Nanobody design against Ceratopteris richardii bis(5'-adenosyl)-triphosphatase

Target sequence: MSFSPKEEVDYFMFGPYQISYDEFFLKSTHSFAFVNLRPVVPGHVLVCSKRVFPRFVDLTDEEVIDLWTTAKCVGTKIEPHYGAGSLTFGIQDGVYAGQTVPHVHVHILPRKEGDFEILDEVWMKCMMSWIERKGN

Starting nanobody, numbered sequentially along the chain: QVQLQESGGGLVQAGGSLRLSCAASGRTSSNVIMAWFRQTPGKEREFVAAIEMKDGTPLYADSVKGRLTISRGNAKNTVSLQMNVLKPDDTAVYYCAALTRGLFEVDVYWGQGTQVTVSS

Co-folded model of the target and the binder:
Amino acid sequence: MSFSPKEEVDYFMFGPYQISYDEFFLKSTHSFAFVNLRPVVPGHVLVCSKRVFPRFVDLTDEEVIDLWTTAKCVGTKIEPHYGAGSLTFGIQDGVYAGQTVPHVHVHILPRKEGDFEILDEVWMKCMMSWIERKGN
Amino acid sequence: QVQLQESGGGLVQAGGSLRLSCAASGRTSSNVIMAWFRQTPGKEREFVAAIEMKDGTPLYADSVKGRLTISRGNAKNTVSLQMNVLKPDDTAVYYCAALTRGLFEVDVYWGQGTQVTVSS
Repeated sequence: MSFSPKEEVDYFMFGPYQISYDEFFLKSTHSFAFVNLRPVVPGHVLVCSKRVFPRFVDLTDEEVIDLWTTAKCVGTKIEPHYGAGSLTFGIQDGVYAGQTVPHVHVHILPRKEGDFEILDEVWMKCMMSWIERKGN
Repeated sequence: QVQLQESGGGLVQAGGSLRLSCAASGRTSSNVIMAWFRQTPGKEREFVAAIEMKDGTPLYADSVKGRLTISRGNAKNTVSLQMNVLKPDDTAVYYCAALTRGLFEVDVYWGQGTQVTVSS
């Protein structure tokens, strides 16, 4: 049995941003998952390709399969965790589709009946991330 | 594009009341949430109250429950904040905000603020 380095910085890039080991909660061969810093609903997570490419069509077939298999796995866990009854999966592929970080990522939202009409402290926590955004 | 205009601020003695109003103009959705925040010099903006404009459901910060009431105004796209039993600690600039929630993002618009001063 040989020694290997005991400590290694483990991080992935999300566009120009570094997502460190304490921020992502799952990784696969070609993808990783982390909690969105600006959630629209509780449990809004992202599954990103490890390669920083802006457009879905530029991923290899293996990367596409890994991305969606990982998204399915993540969705299977977060739906019951958040007491949800549905999931929204989506990619905003390109700036005119609303992509703000130029990196392929799948949004996963755990969904409940009337969730966009719920106004409580959990909702306010989600909204505070958007309220604190600079540029206004 | 949404523009917000607050009104109703001013000077009031402790124990008194004020009613703030905020009118939104421009394109708004039926699912907009209107909110009030406040800020004192040297501190971060603090959530005060919010209301879901479609059904009137309110949410309040614990610090203001029972004293402040948010409601939809009579005019279209207008909200009010009725402020009762005011304390010197309520002194702040009060900002109106409009939040529109899309599937993957939230748009936030701010008013310019209105000063509320509560004297001892």

Binding was never measured; every structure and outcome here came from a structure prediction model.

Step 1. The nanobody received I33V, A50M and F104S. In CDR1, I33 lay against target L119 and W123; in CDR2, A50 grazed target L119; in CDR3, F104 covered target T88, G90, Q92, H107 and L109. The variant ranked far below the starting design, which remained the incumbent. It had no reliable pose, plausibly because serine could not fill the phenyl ring's place, although no replacement was isolated.

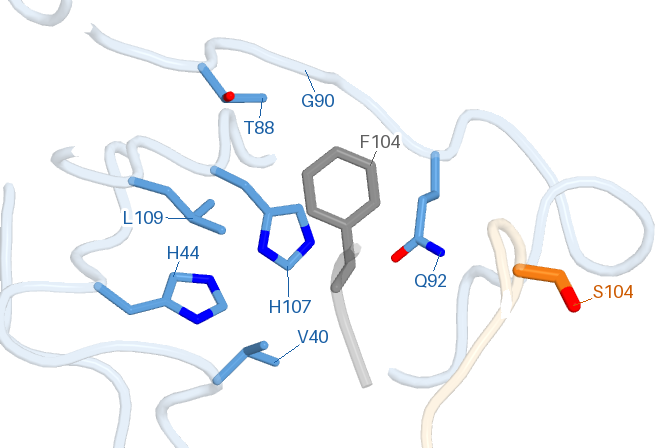
F104S overlaid on the earlier pose near target T88, Q92 and H107, with the old side chain gray, the new orange and the target blue. In every panel, a dashed line is a polar contact in that particular model; a bond that most other predictions lack is treated as absent in the text.

Step 2. R101A, F104D and V108R all fell in CDR3. Binder R101 had touched target V40, F116 and W123 and hydrogen-bonded to the D115 backbone; F104 had covered the patch around target H107, and V108 had met target W130 and I131. This was a much poorer predicted binder and was dropped. Its placement was uncertain; charges on hydrophobic contacts and the shortened side chain at 101 could each have contributed.

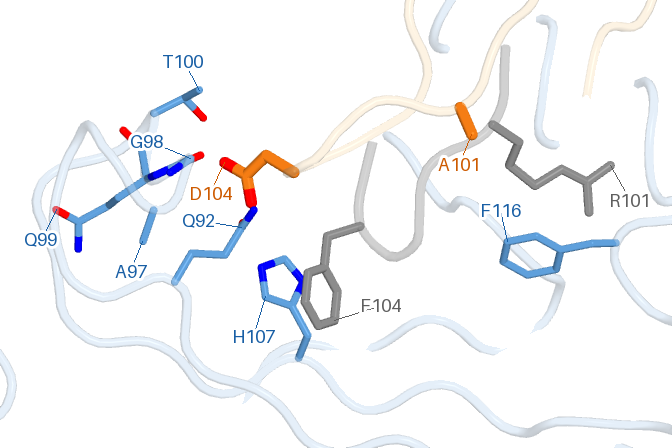
F104D and R101A overlaid on the earlier pose, with target Q92, H107 and F116.

Step 3. A50M, L103R and V106D replaced binder residues that had, respectively, brushed target L119, rested on T88, and packed against M127 and W130. The combination scored far below the incumbent and was discarded. No dependable complex emerged. Burying aspartate against methionine and tryptophan was one likely cost.

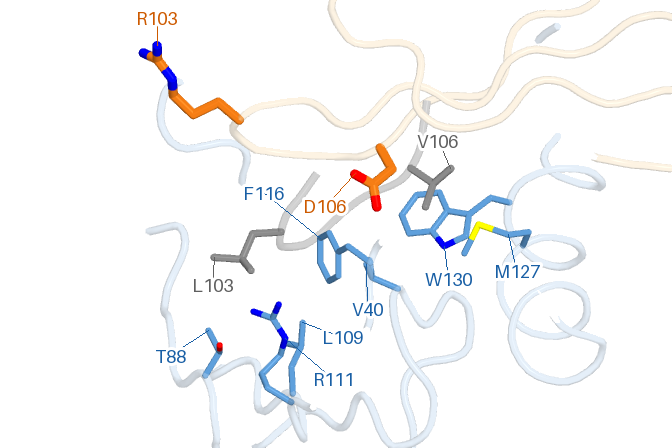
V106D and L103R overlaid on the earlier pose, with target T88, M127 and W130.

Step 4. P58A in CDR2 accompanied R101K and V106L. Binder P58 had no consistent partner, R101 reached target V40, D115, F116 and W123, and V106 met target M127 and W130. The variant was predicted to bind worse, so the incumbent stayed. Without a trustworthy pose, contacts offered no explanation; leucine's different shape or a loosened CDR2 were possibilities.

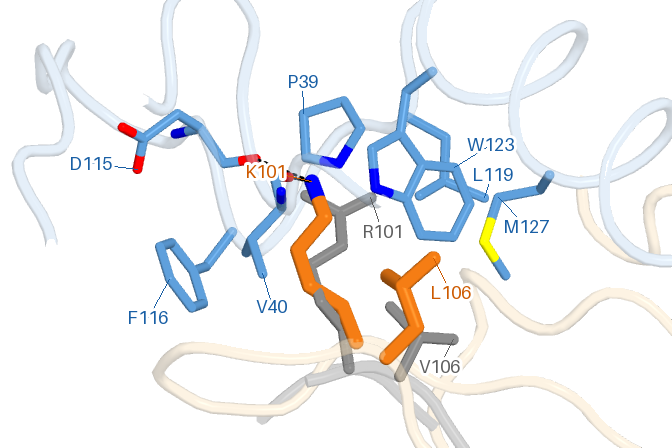
R101K and V106L with target V40, F116, W123 and M127.

Step 5. A50V and I51V changed CDR2 residues that skimmed target L119, while V106K changed the valine against target M127 and W130. Together they were predicted to be harmful and were not kept. The nanobody could not be placed with confidence, perhaps because lysine's charge suited that nonpolar helix face poorly.

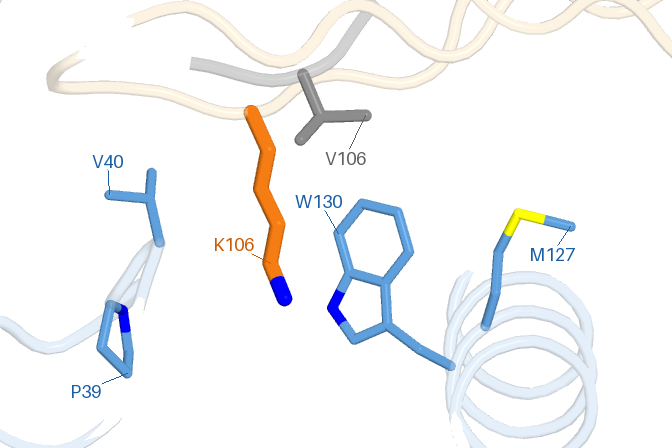
V106K with target P39, V40, M127 and W130.

Step 6. The replacements were I51T, L99F and R101P. Binder I51 had grazed target L119, L99 in CDR3 had packed against target M127 and I131, and R101 had engaged the region around target F116. The result ranked far lower and was set aside. Its binding geometry was unresolved. Proline may have distorted CDR3 while removing arginine's reach, though the other replacements could also have mattered.

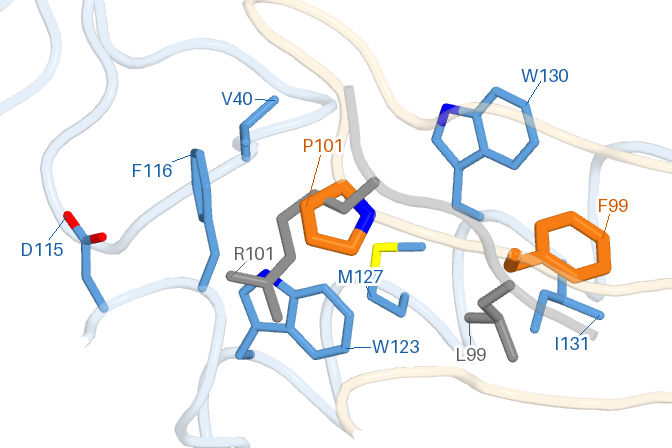
R101P and L99F with target D115, F116, M127 and I131.

Step 7. L103R alone replaced the binder leucine resting on target T88. It was predicted to be harmless, with no clear gain, and the incumbent stood. R103 only brushed target V40, L109 and F116, and framework F37 lost target M128. Position 103 appeared peripheral, pointing to A50M or V106D as the likelier trouble in step 3.

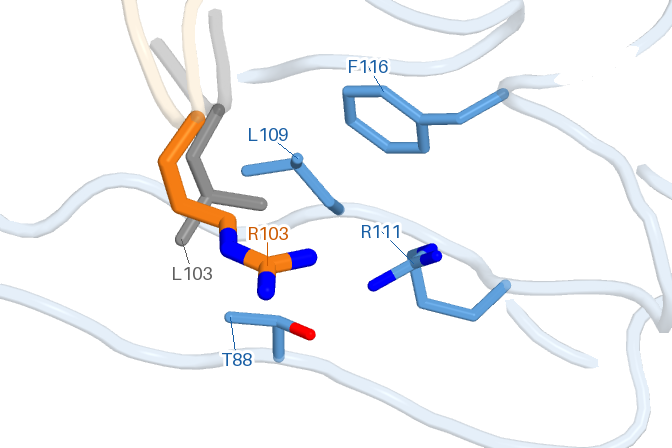
L103R with target T88, L109, R111 and F116.

Step 8. T57Q and L59N in CDR2 came with F104Q. Binder T57 had skimmed target L119, L59 had lain against target L119 and M124, and F104 had covered the target's H107 patch. Predicted to bind far worse, the variant was dropped. No convincing pose was found. Polar amides probably substituted poorly for the hydrophobic side chains at 59, 104 or both.

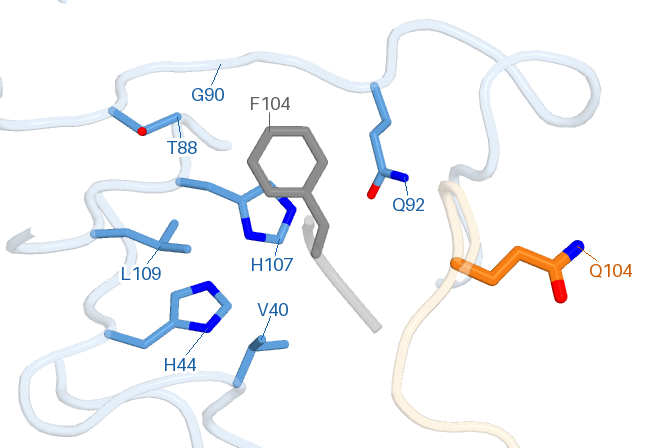
F104Q overlaid on the earlier pose, with target G90, Q92, H107 and L109.

Step 9. E52P replaced a CDR2 glutamate in marginal contact with target E117 and L119. The variant ranked higher and became the incumbent. P52 packed against target M124, while binder L99 lost target M127. Proline may have helped by adding nonpolar contact, stiffening the loop or removing a negative charge near target E117.

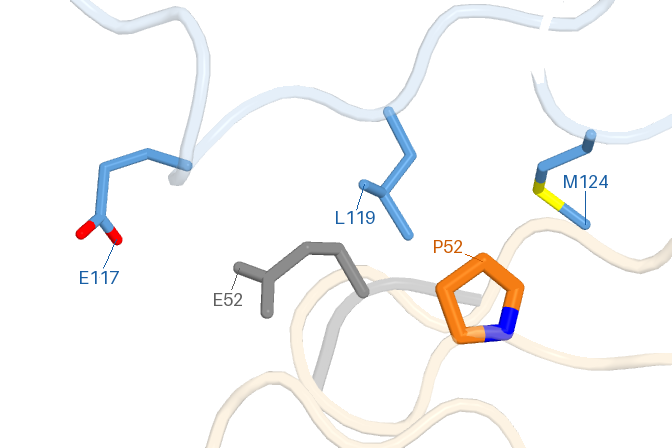
E52P with target E117, L119 and M124.

Step 10. R101A, L103F and V106I were applied to the new incumbent. There, binder R101 hydrogen-bonded to the target V40 backbone and touched L119 and W123; binder L103 grazed target V40, L109, R111 and F116; binder V106 met target V40 and M127, its backbone bonding to R38. The variant scored far below the incumbent and was discarded. A101 touched only target F116, F103 brushed target L109, and I106 packed against target V40, W123 and M127. The hydrogen bonds from 101 and 106 were gone, and binder N31 traded its bond to the target F116 backbone for packing. These polar losses were a likely cause.

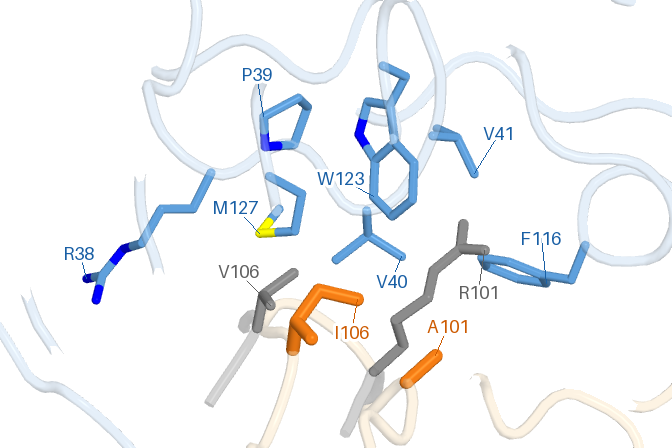
V106I and R101A with target R38, V40, F116 and M127.

Step 11. I33T altered the CDR1 isoleucine lying against target L119 and W123. It gave a poorer predicted binder and was not retained. T33 contacted target M124 instead, and binder R101 also lost target L119. A hydroxyl group seemed ill suited to this hydrophobic cluster.

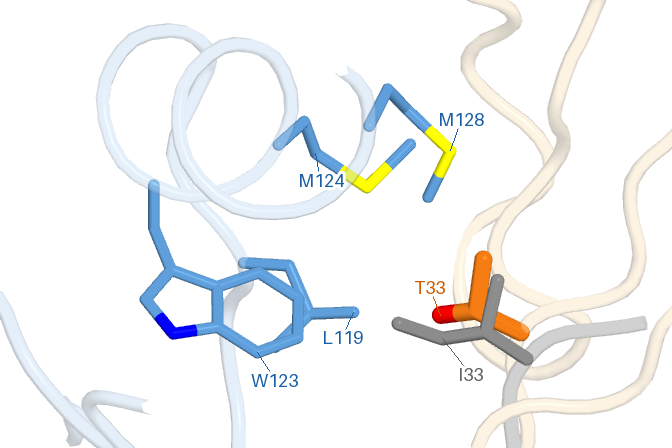
I33T with target L119, W123, M124 and M128.

Step 12. R101K, F104G and V106F were combined. Binder R101 had engaged target V40, L119 and W123, F104 the strands around target G90 and H107, and V106 target R38, V40 and M127. The set was predicted to be very harmful, leaving the incumbent unchanged. The pose was indeterminate. Glycine presumably left the strand surface uncovered, and phenylalanine may have crowded position 106.

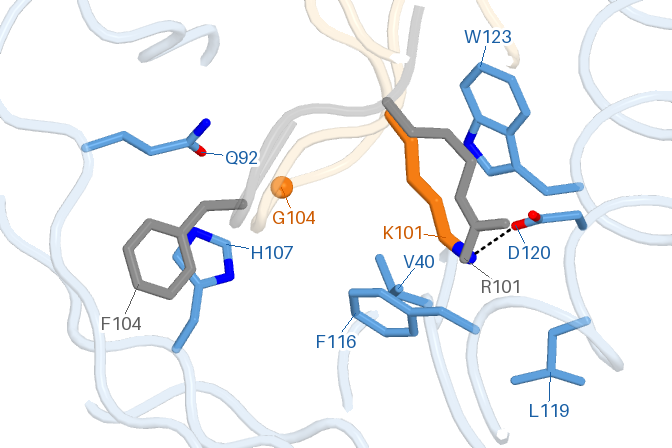
R101K and F104G with target V40, Q92, H107 and W123.

Step 13. The nanobody took K54E, L99Y and L103D. K54 in CDR2 had formed a salt bridge with target E117, L99 had touched target M128 and I131, and L103 had only glancing contacts. This variant ranked lower and was dropped. The pose shifted: E54 met target L119, Y99 met target W130 and I131, and D103 stayed marginal. Binder I33 gained target M128, framework F37 exchanged target M128 and E132 for G135, and framework F47 exchanged target M128 for I131. Repulsion from target E117 or tyrosine's bulk could have driven the shift.

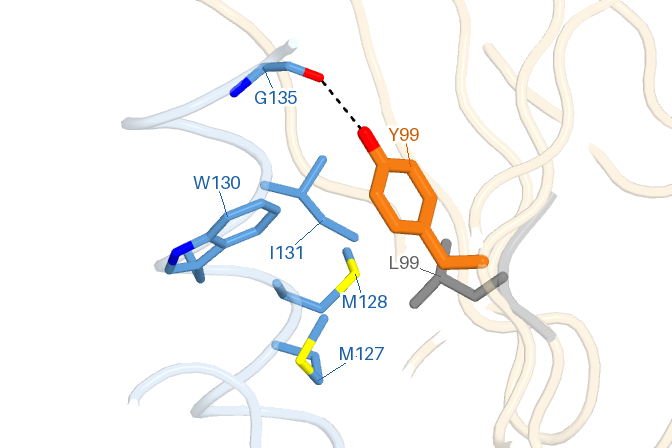
L99Y with target M128, W130 and I131.

Step 14. R101K alone replaced the binder arginine that bonded to the target V40 backbone and lay against L119 and W123. It scored about level with the incumbent and was not adopted. K101 kept those interactions, added a hydrogen bond to the target I118 backbone, and packed against target V40 and F116. Binder N31, I33 and A35 gained target E117, M124 and M128, respectively. The added contacts brought no evident benefit; apparently either long, positive side chain could serve the backbone carbonyls here.

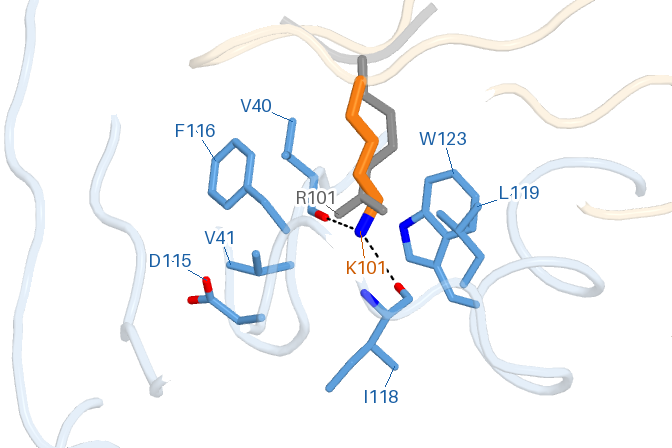
R101K with target V40, F116, I118 and W123.

Step 15. I33V, R101K and V108L came together. Binder I33 had touched target L119 and W123, R101 those residues and the V40 backbone, and V108 target I131. The variant was a better predicted binder and became the incumbent. V33 packed against target L119 and M124, K101 repeated its step 14 contacts, and L108 reached target W130 as well as I131. Binder N31 gained target E117 and L119, A35 gained target M128, and F37 lost target E132. Since R101K alone was neutral, the gain probably involved hydrophobic fit at 33, 108 or both.

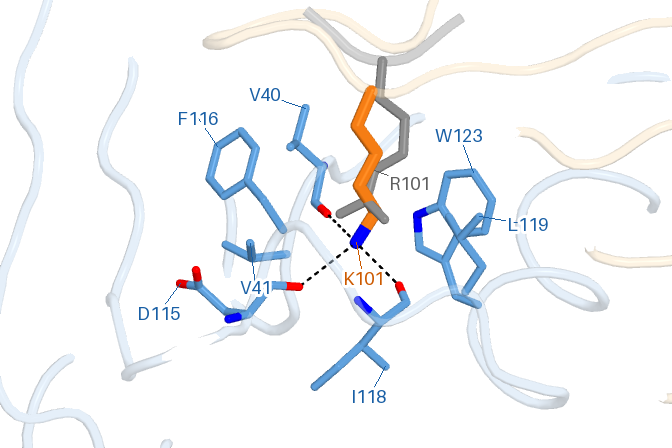
R101K with target V40, D115, I118 and L119.

Step 16. F104L replaced the binder ring covering target T88, G90, Q92, H107 and L109. It was predicted to be helpful and was carried forward. L104 retained target G90, Q92 and H107, and its backbone hydrogen-bonded to H107. Neighboring binder E105 gained target Q92 and H107. Leucine, smaller but still hydrophobic, may have let the loop settle closer.

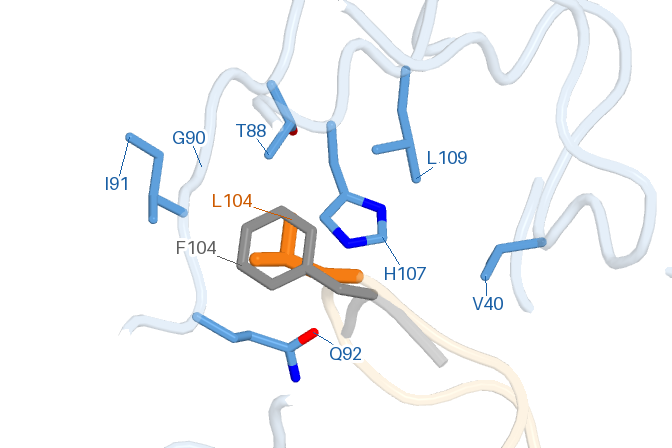
F104L with target G90, Q92, H107 and L109.

The best design overall came from step 16. It carried I33V, E52P, R101K, F104L and V108L, ranked far higher than the start and had a confidently predicted interface.

Final sequence: QVQLQESGGGLVQAGGSLRLSCAASGRTSSNVVMAWFRQTPGKEREFVAAIPMKDGTPLYADSVKGRLTISRGNAKNTVSLQMNVLKPDDTAVYYCAALTKGLLEVDLYWGQGTQVTVSS

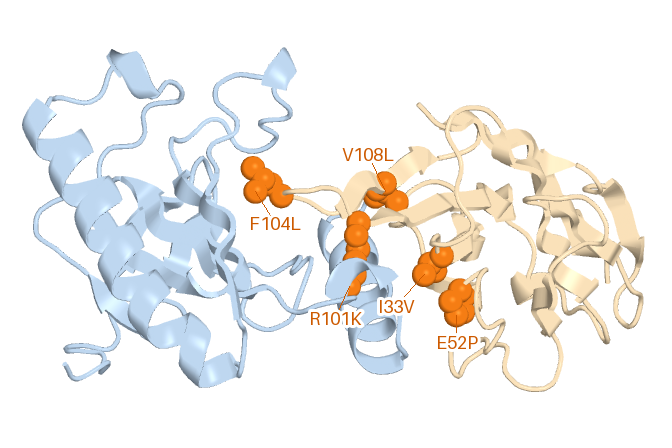
The final complex, with the target pale blue, the binder pale orange and side chains differing from the start as orange spheres.

The predictions favored hydrophobic cover for the target helix bearing W123, M124, M127, M128 and I131, supplied by binder V33, P52, L59, L99, V106 and L108 with framework F37, F47 and W110. On the strands around target H107, they preferred leucine to phenylalanine at binder 104. Only that replacement and proline at 52 were shown to help the ranking individually. The favored polar anchors were lysine or arginine at binder 101 reaching the target backbone, binder N31 bonding to the target F116 backbone, and binder K54 opposite target E117. Binder 103 tolerated arginine.

The predictions argued against threonine at binder 33. With less certainty, because these came in combinations, they also disfavored glycine or polar residues at 104, alanine or proline at 101, charged or larger residues at 106, aromatics at 99, and a negative charge at 54.